# Reshaping a minibinder for a transcobalamin-like domain protein

The starting design is a 63-residue minibinder modelled against a transcobalamin-like C-terminal domain-containing protein from Planctomycetia. All structures and binding effects here are computed, not measured.

Target sequence: MSNRIFLLCCLFFVSLLNHSQTTAANQQSVTLQFEYGNGFSKQYKSIPITQGDTILDVMKAMQKHPQRILFKTRGTGKLTFIYEIDMISNEGRGKNWIFYVNGRRATIGVGAYKIKANDQVMWKYEVFQ

Starting binder: MSDDSYIELKIPQYANDPASHEKVKELHEKLAKEAGSSLEVKKIPITDEPGDYLYIFRMPFPA

Backbone model:
């Protein structure tokens, strides 16, 4: 067990008294992972979300850190399509950015996919199957 | 803050690929400038091949 787990157990006693009054909406989080197709990857863990956020909303919110994800889009709203991540563009017949949620390739766009707590979002730069 | 947000970057280094060593060195130097003492660095074997490591860099994500 890590020291953080023991601290959580001690604070858990105090947190029971306080937790009923805290804003529970801020406990929802997701993971975003990016696989660049060359063994390099970035993973953003425990990223807070708001109910109703789309994947696009979460990706936009990630701009707070120097290691932010840069991306380019076409279209608007629900029809938004990402064609470049971190200056690496879709190649068409070659490698393209493809996203998965919880291990399944998404069938709707990033601007339409409503993300849920504990979702695992994976972007892979890979040959289109 | 029991479940702090963080960023984790993983990059392979291959014993027989000098370019991979330079990429790891450059990434490490950049992240050290950005995160200072908050940067955690680990390396783990990728396979049974000696000298092949996955470097794992972790730092807090500002919330």
């Amino acid at each position: 067990m890590s020291n953080r787990i023991f601290l959580l157990c001690c604070l858990f006693f105090v947190s029971l008294l306080n937790h009923s009054q805290t804003t529970a909406a801020n406990q929802q989080s997701v993971t975003l992972q990016f696989e660049y197709g060359n063994g390099f990857s970035k993973q953003y863990k425990s990223i807070p979300i708001t109910q109703g956020d789309t994947i696009l909303d979460v990706m936009k919110a990630m701009q707070k850190h120097p290691q932010r994800i840069l991306f380019k889009t076409r279209g608007t709203g629900k029809l938004t399509f990402i064609y470049e991540i971190d200056m690496i563009s879709n190649e068409g017949r070659g490698k393209n950015w493809i996203f998965y949620v919880n291990g399944r390739r998404a069938t709707i766009g990033v601007g339409a996919y409503k993300i849920k707590a504990n979702d695992q979002v994976m972007w892979k730069y890979e040959v289109f199957q | 803050m029991s479940d702090d947000s963080y960023i984790e970057l993983k990059i392979p280094q291959y014993a027989n690929d000098p370019a991979s060593h330079e990429k790891v060195k450059e990434l490490h130097e950049k992240l050290a400038k950005e995160a200072g003492s908050s940067l955690e660095v680990k390396k783990i074997p990728i396979t049974d091949e000696p000298g092949d490591y996955l470097y794992i860099f972790r730092m807090p994500f500002p919330a």

The binder's first strand lies alongside a target strand, with Tyr6, Glu8 and Lys10 forming backbone hydrogen bonds to target Lys45, Gln43 and Ser41. Ile7 rests against target Tyr44, and Leu9 and Ile11 against target Phe40. The binder's helix and third strand meet target Gln67, while its C-terminal tail reaches target His65. Throughout, residues belong to the binder unless identified as the target's.

## The N-terminal loop and first strand

Relative to the starting design, asparagine in place of Ser5 with alanine in place of Glu22 makes the predicted interaction weaker. Loop residue Ser5 hydrogen-bonds to the backbone of target Ser46, whereas asparagine only leans on that residue. Position 22, in the helix, makes no lasting contact either way, so the lost bond is the likelier cause.

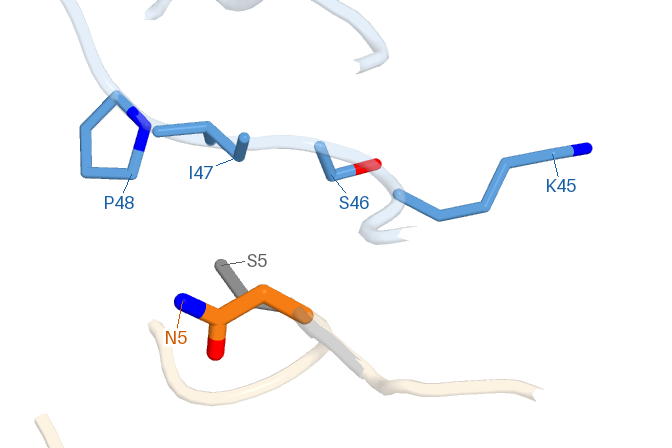
Asparagine (orange) in place of Ser5 (gray), with target Lys45 through Pro48 in blue. Throughout, dashed lines are the polar contacts of just the one model drawn; a bond that most other predictions lack is treated as absent in the text.

Introducing serine in place of Asp3 and asparagine in place of Ile11 greatly decreases predicted affinity. The binder no longer settles into a reliable position. Asp3 only grazed target Ser46, but Ile11 covered target Phe40, an aromatic surface that a polar amide probably suits poorly.

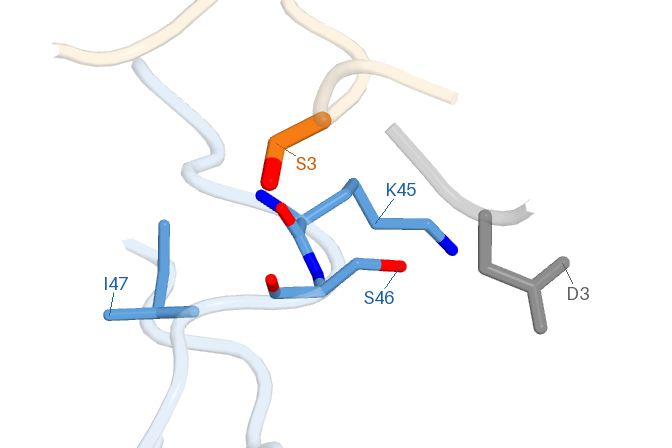
Serine in place of Asp3, superimposed on the earlier pose beside target Lys45, Ser46 and Ile47.

## The tail and neighbouring contacts

Serine in place of Pro60 with alanine in place of Phe61 is a large setback for modelled binding. The backbone bond from position 60 to target His65 disappears. Phe61 nestled among target Tyr44, Ile47, Met62 and His65, whereas alanine hardly reaches the histidine and has no polar side chain to compensate.

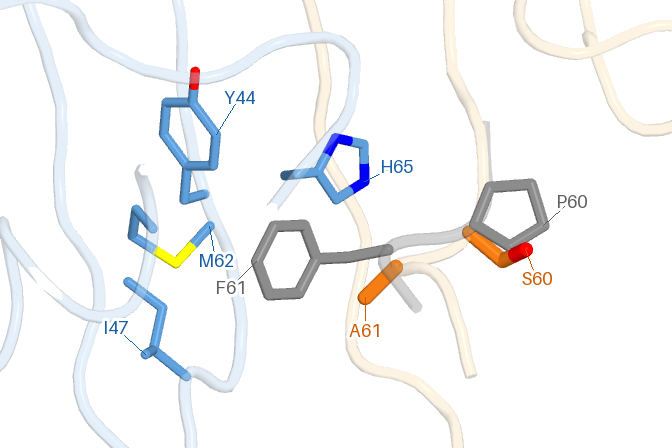
Alanine in place of Phe61 and serine in place of Pro60, with target Tyr44, Ile47, Met62 and His65.

The mutant with histidine in place of Lys30 and threonine in place of Met59 looks like a long step backward in the predictions. Target Gln67 loses its light touch with Lys30, most of its contact with position 59 and its hydrogen bond to Glu34. The shorter side chains may lack the necessary reach.

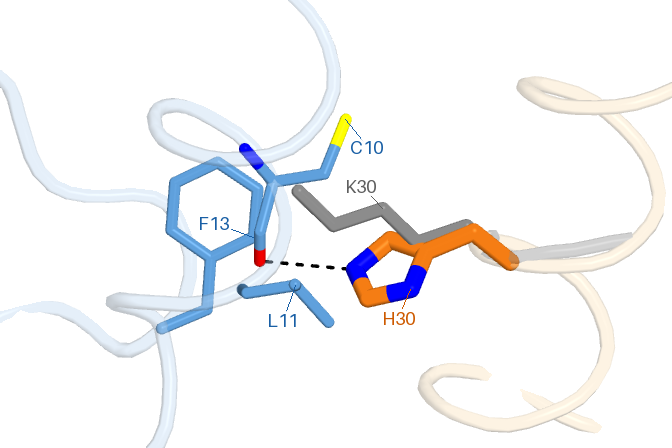
Histidine in place of Lys30, with the old binder superimposed on the new pose and target Cys10, Leu11 and Phe13 drawn.

Relative to the running best, still the starting design, isoleucine in place of Leu9 with phenylalanine in place of Ala63 makes the predicted interaction stronger. Ile9 keeps leucine's contacts with target Phe40 and Lys42. Where alanine held nothing, Phe63 meets target Ile47, Pro48 and Met62, and covering this hydrophobic patch plausibly helps. Phe61 meanwhile trades target Ile47 for target Gln67. Both replacements carry forward.

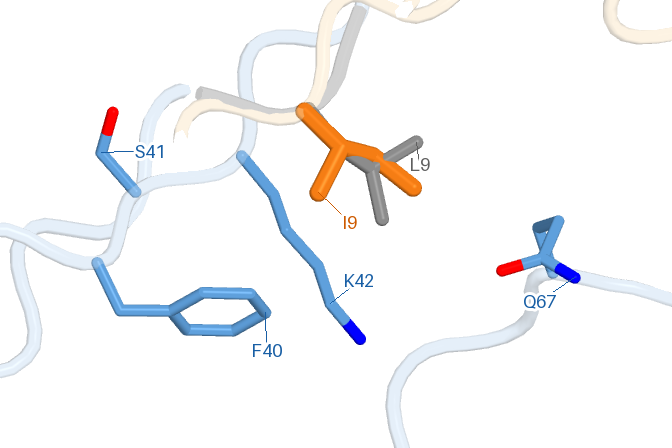
Isoleucine in place of Leu9, with target Phe40, Ser41, Lys42 and Gln67.

## Where the binder's ends meet the target

Introducing asparagine in place of Ser5 and alanine in place of Phe63 decreases predicted affinity. Asn5 forfeits the bond to target Ser46, Ala63 leaves the hydrophobic patch, and Phe61 loses target Gln67. This fits a useful role for the terminal ring without isolating it.

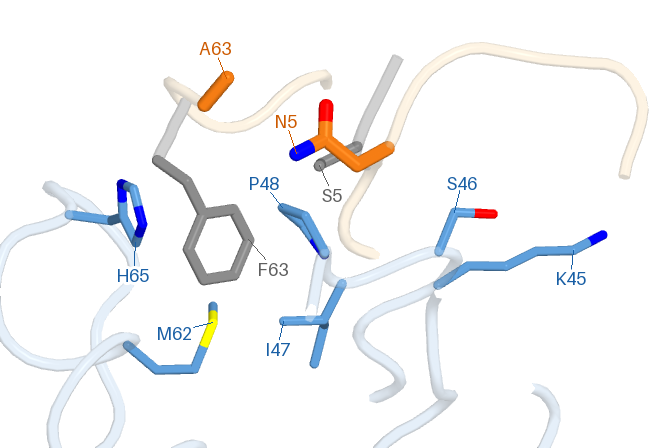
Asparagine in place of Ser5 and alanine in place of Phe63, with target Ser46, Ile47, Pro48 and Met62.

Isoleucine in place of Ser5 with leucine in place of Lys10 is a major setback for computed binding. Ile5 exchanges serine's hydrogen bond for contact with target Ile47, Pro48 and Met62, while Phe63 loses target Ile47 and Met62, suggesting competition for one patch. Leu10 keeps its backbone bond, and a new salt bridge from Glu8 to target Lys45 fails to compensate.

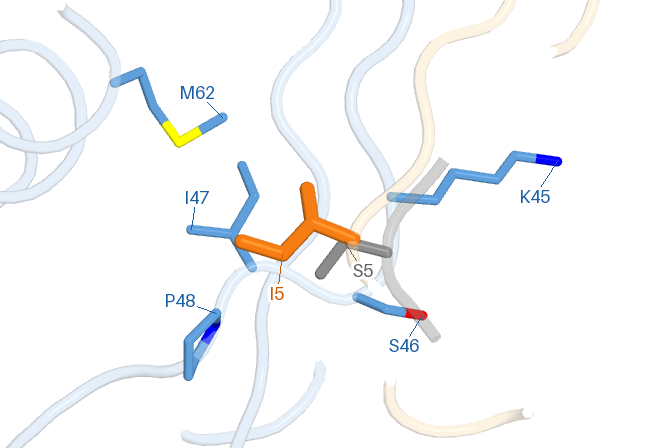
Isoleucine in place of Ser5, with target Lys45 through Pro48 and Met62.

With asparagine in place of Ser5 and isoleucine in place of Lys10, the mutant looks much worse in the predictions. Asn5 merely skims target Lys45 through Pro48, while Ile10 preserves the backbone bond to target Ser41. Serine's bond is lost, but the contacts do not explain so large a drop.

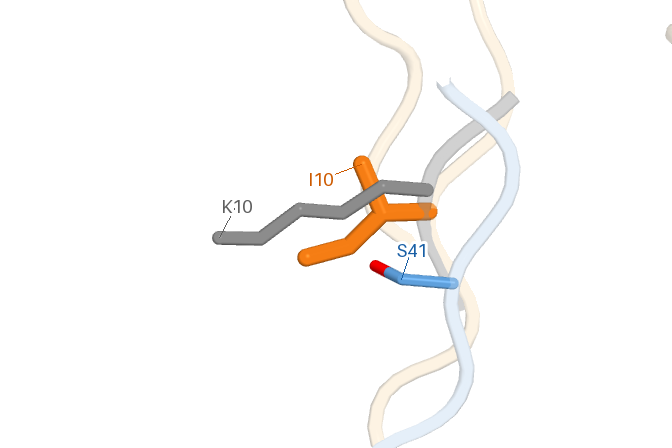
Isoleucine in place of Lys10, beside target Ser41.

Relative to the running best, lysine in place of Ser5 with alanine in place of Phe63 makes the modelled interaction weaker. Lys5 lies against target Ser46 and Pro48 without serine's hydrogen bond. Alanine again vacates the hydrophobic patch, and Phe61 again loses target Gln67.

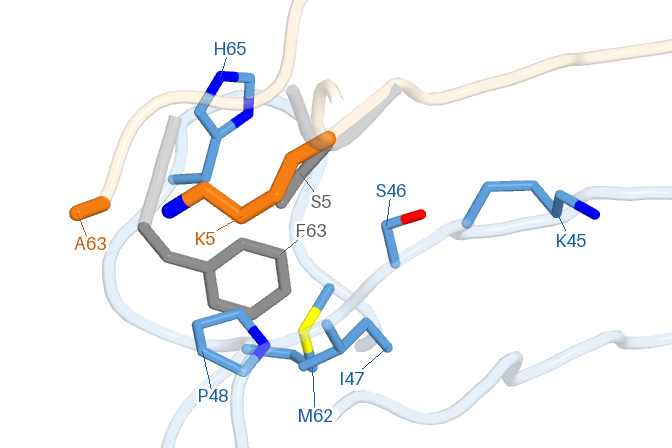
Lysine in place of Ser5 and alanine in place of Phe63, with target Ser46, Ile47, Pro48 and Met62.

## Along the paired strands

Introducing glutamate in place of Tyr6 and serine in place of Ile9 sharply decreases predicted affinity. No dependable binding arrangement emerges. Tyr6 lay along target Lys45, and Ile9 against target Phe40 and Lys42, so strand pairing probably needs support from nonpolar side-chain surfaces.

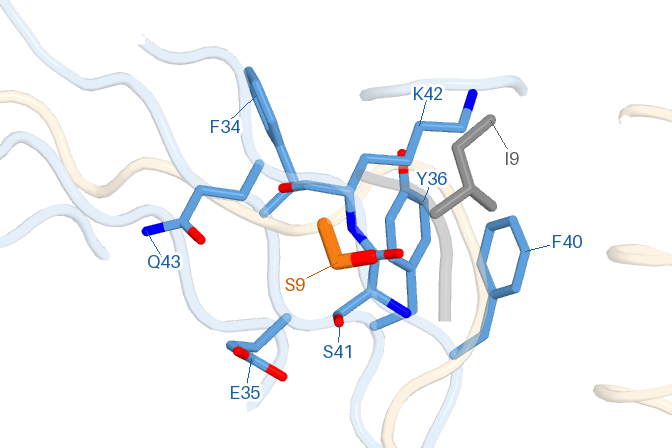
Serine in place of Ile9, superimposed on the earlier pose near target Phe40 through Gln43.

Leucine in place of Met1 with glycine in place of Ile7 is a severe setback for predicted binding. The binder's placement becomes uncertain. Met1 had no lasting contact, making glycine the likelier cause: it removes the side chain covering target Tyr44 and tends to loosen strands.

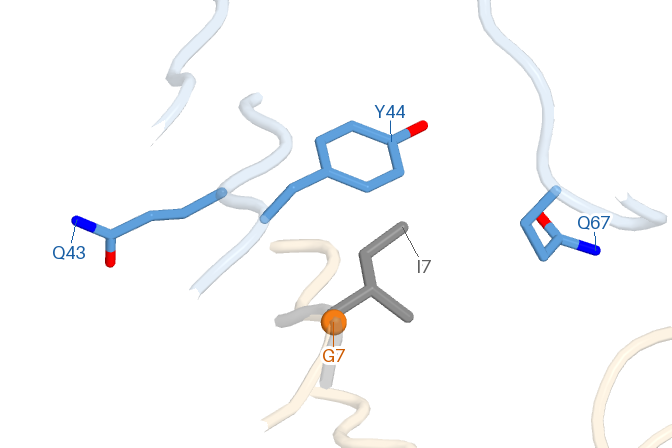
Glycine in place of Ile7, superimposed on the earlier pose near target Gln43, Tyr44 and Gln67.

The mutant with valine in place of Ile7 and asparagine in place of Ala35 looks like an improvement in predicted binding. Valine, also branched and well suited to strands, keeps the contact with target Tyr44. In the helix, Asn35 newly brushes target Gln67. These small differences do not clearly explain the gain. Both replacements join the running best.

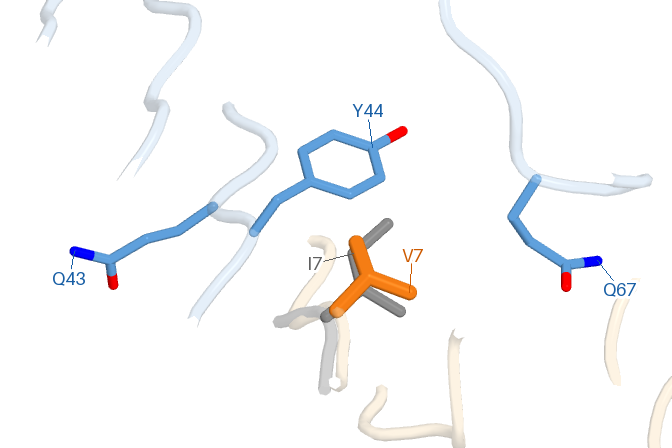
Valine in place of Ile7, with target Gln43, Tyr44 and Gln67.

Relative to the running best, tryptophan in place of both Tyr6 and Ile9 makes the predicted interaction far weaker. Contacts with target Lys45, Phe40 and Lys42 persist, and Trp9 even reaches target Gln67. The bulky rings may fit awkwardly, though the contacts alone reveal no cause.

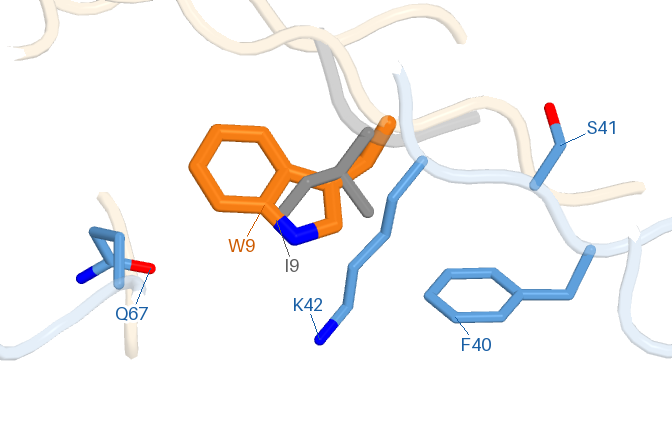
Tryptophan in place of Ile9, with target Phe40, Ser41, Lys42 and Gln67.

## Around the target's helix

Introducing leucine in place of Asn35 and tryptophan in place of Phe63 decreases computed affinity. Leu35 loses the faint touch with target Gln67. Trp63 meets the same target residues as phenylalanine, now Ile47, Pro48, Ala61 and Met62, so the larger ring finds no new partner. Either replacement could be responsible.

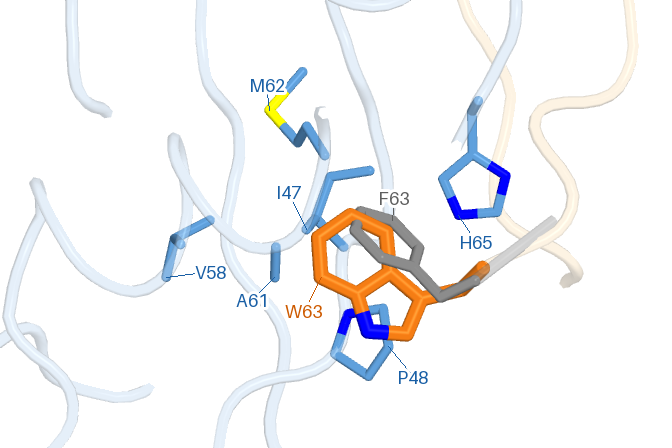
Tryptophan in place of Phe63, with target Ile47, Pro48, Ala61 and Met62.

Leucine in place of Ile46 with asparagine in place of Phe61 is an improvement for predicted binding. Loop position 46 stays out of the interface. Phe61 lay against target Tyr44, Met62, His65, Gln67 and Arg68; Asn61 instead hydrogen-bonds to target His65 and the backbone of target Lys45 and Ser46. An amide both donates and accepts such bonds, which probably suits this spot.

Elsewhere, the backbone of Asp4 takes over from Ser5 in bonding to target Ser46, and Phe63 loses target Met62. Target Gln67 gains contact with Val7 and a hydrogen bond from Lys30. Both replacements carry forward.

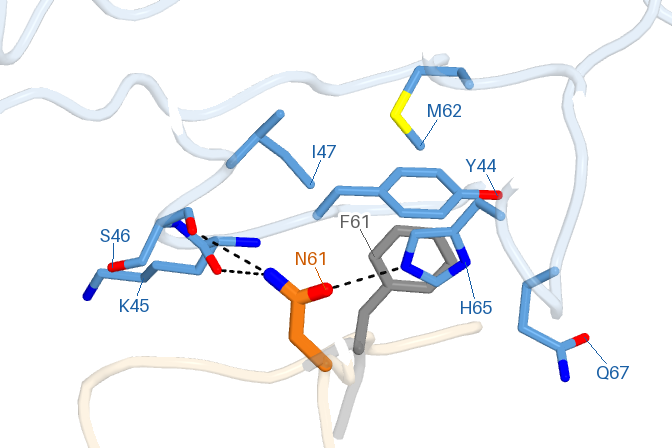
Asparagine in place of Phe61, with target Tyr44, Lys45, Ser46 and His65.

## The binder's helix and the interface edges

With leucine in place of Asp3 and arginine in place of Leu31, the mutant looks like a big step backward in the predictions. It finds no convincing placement. Asp3 had no stable contact and Leu31 only grazed target Gln67, so lost contacts explain little. A long, charged arginine might disturb how the binder's helix sits.

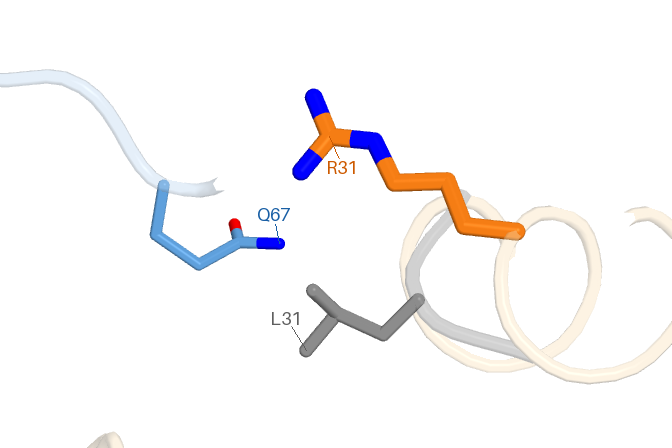
Arginine in place of Leu31, superimposed on the earlier pose beside target Gln67.

Relative to the running best, methionine in place of Pro12 with tyrosine in place of Phe63 makes the modelled interaction much weaker. Met12 still meets target Gly39. Tyr63 hydrogen-bonds to the backbone of target Ala61 but loses target Lys64. Burying a hydroxyl or surrendering proline's rigidity may cost more than the new bond returns.

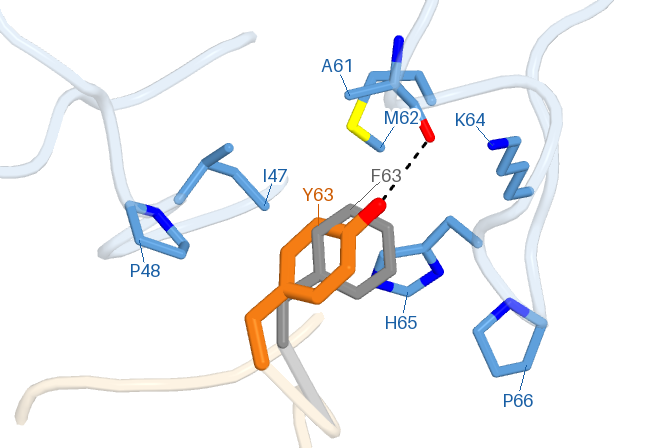
Tyrosine in place of Phe63, with target Ile47, Pro48, Ala61, Lys64 and His65.

Introducing leucine in place of both Glu8 and Lys30 greatly decreases predicted affinity. Leu8 keeps the backbone bond to target Gln43, but Leu30 cannot replace lysine's hydrogen bond to target Gln67. The binder shifts, Asn61 loses its bond to target Ser46, and Phe63 trades target Lys64 for target Met62. The disrupted polar network plausibly contributes.

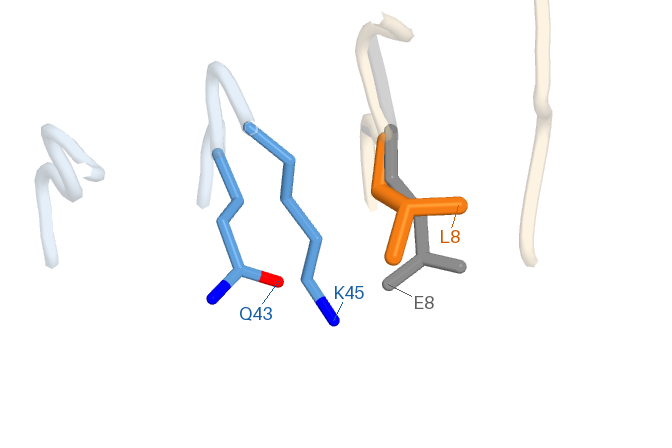
Leucine in place of Glu8, with the old binder superimposed on the new pose near target Gln43 and Lys45.

## The whole interface

The best design overall carries Val7, Ile9, Asn35, Leu46, Asn61 and Phe63, and is predicted to bind far better than the start.

Final binder: MSDDSYVEIKIPQYANDPASHEKVKELHEKLAKENGSSLEVKKIPLTDEPGDYLYIFRMPNPF

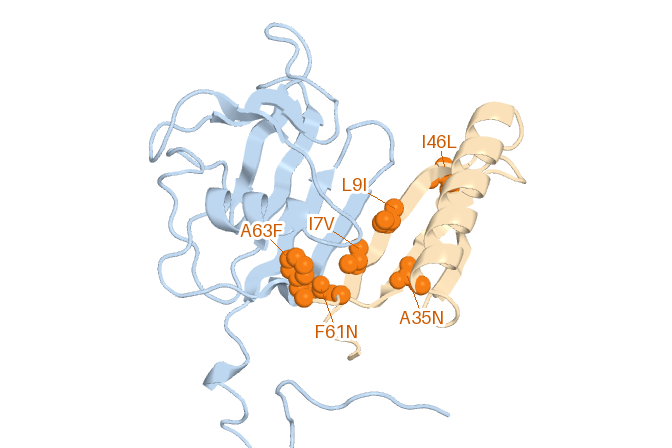
The final complex, with the target pale blue, the binder pale orange and side chains that differ from the start as orange spheres.

Because replacements came in pairs, preferences at single positions remain inferences. The predictions favor a strand paired through the backbone at positions 6, 8 and 10, with moderately sized, branched hydrophobic side chains at 7, 9 and 11 covering target Tyr44 and Phe40. In the tail, they favor a hydrogen-bonding amide at 61 and phenylalanine at 63, against target Ile47, Pro48 and the nearby helix. Around target Gln67, they favor the reach of Met59 and the polar ends of Lys30 and Glu34.

The predictions argue against glycine or small polar residues on the strand's hydrophobic face, larger rings at 6, 9 or 63, and arginine at 31. They also discourage aliphatic replacements at 8 and 10, even when the backbone pairing survives.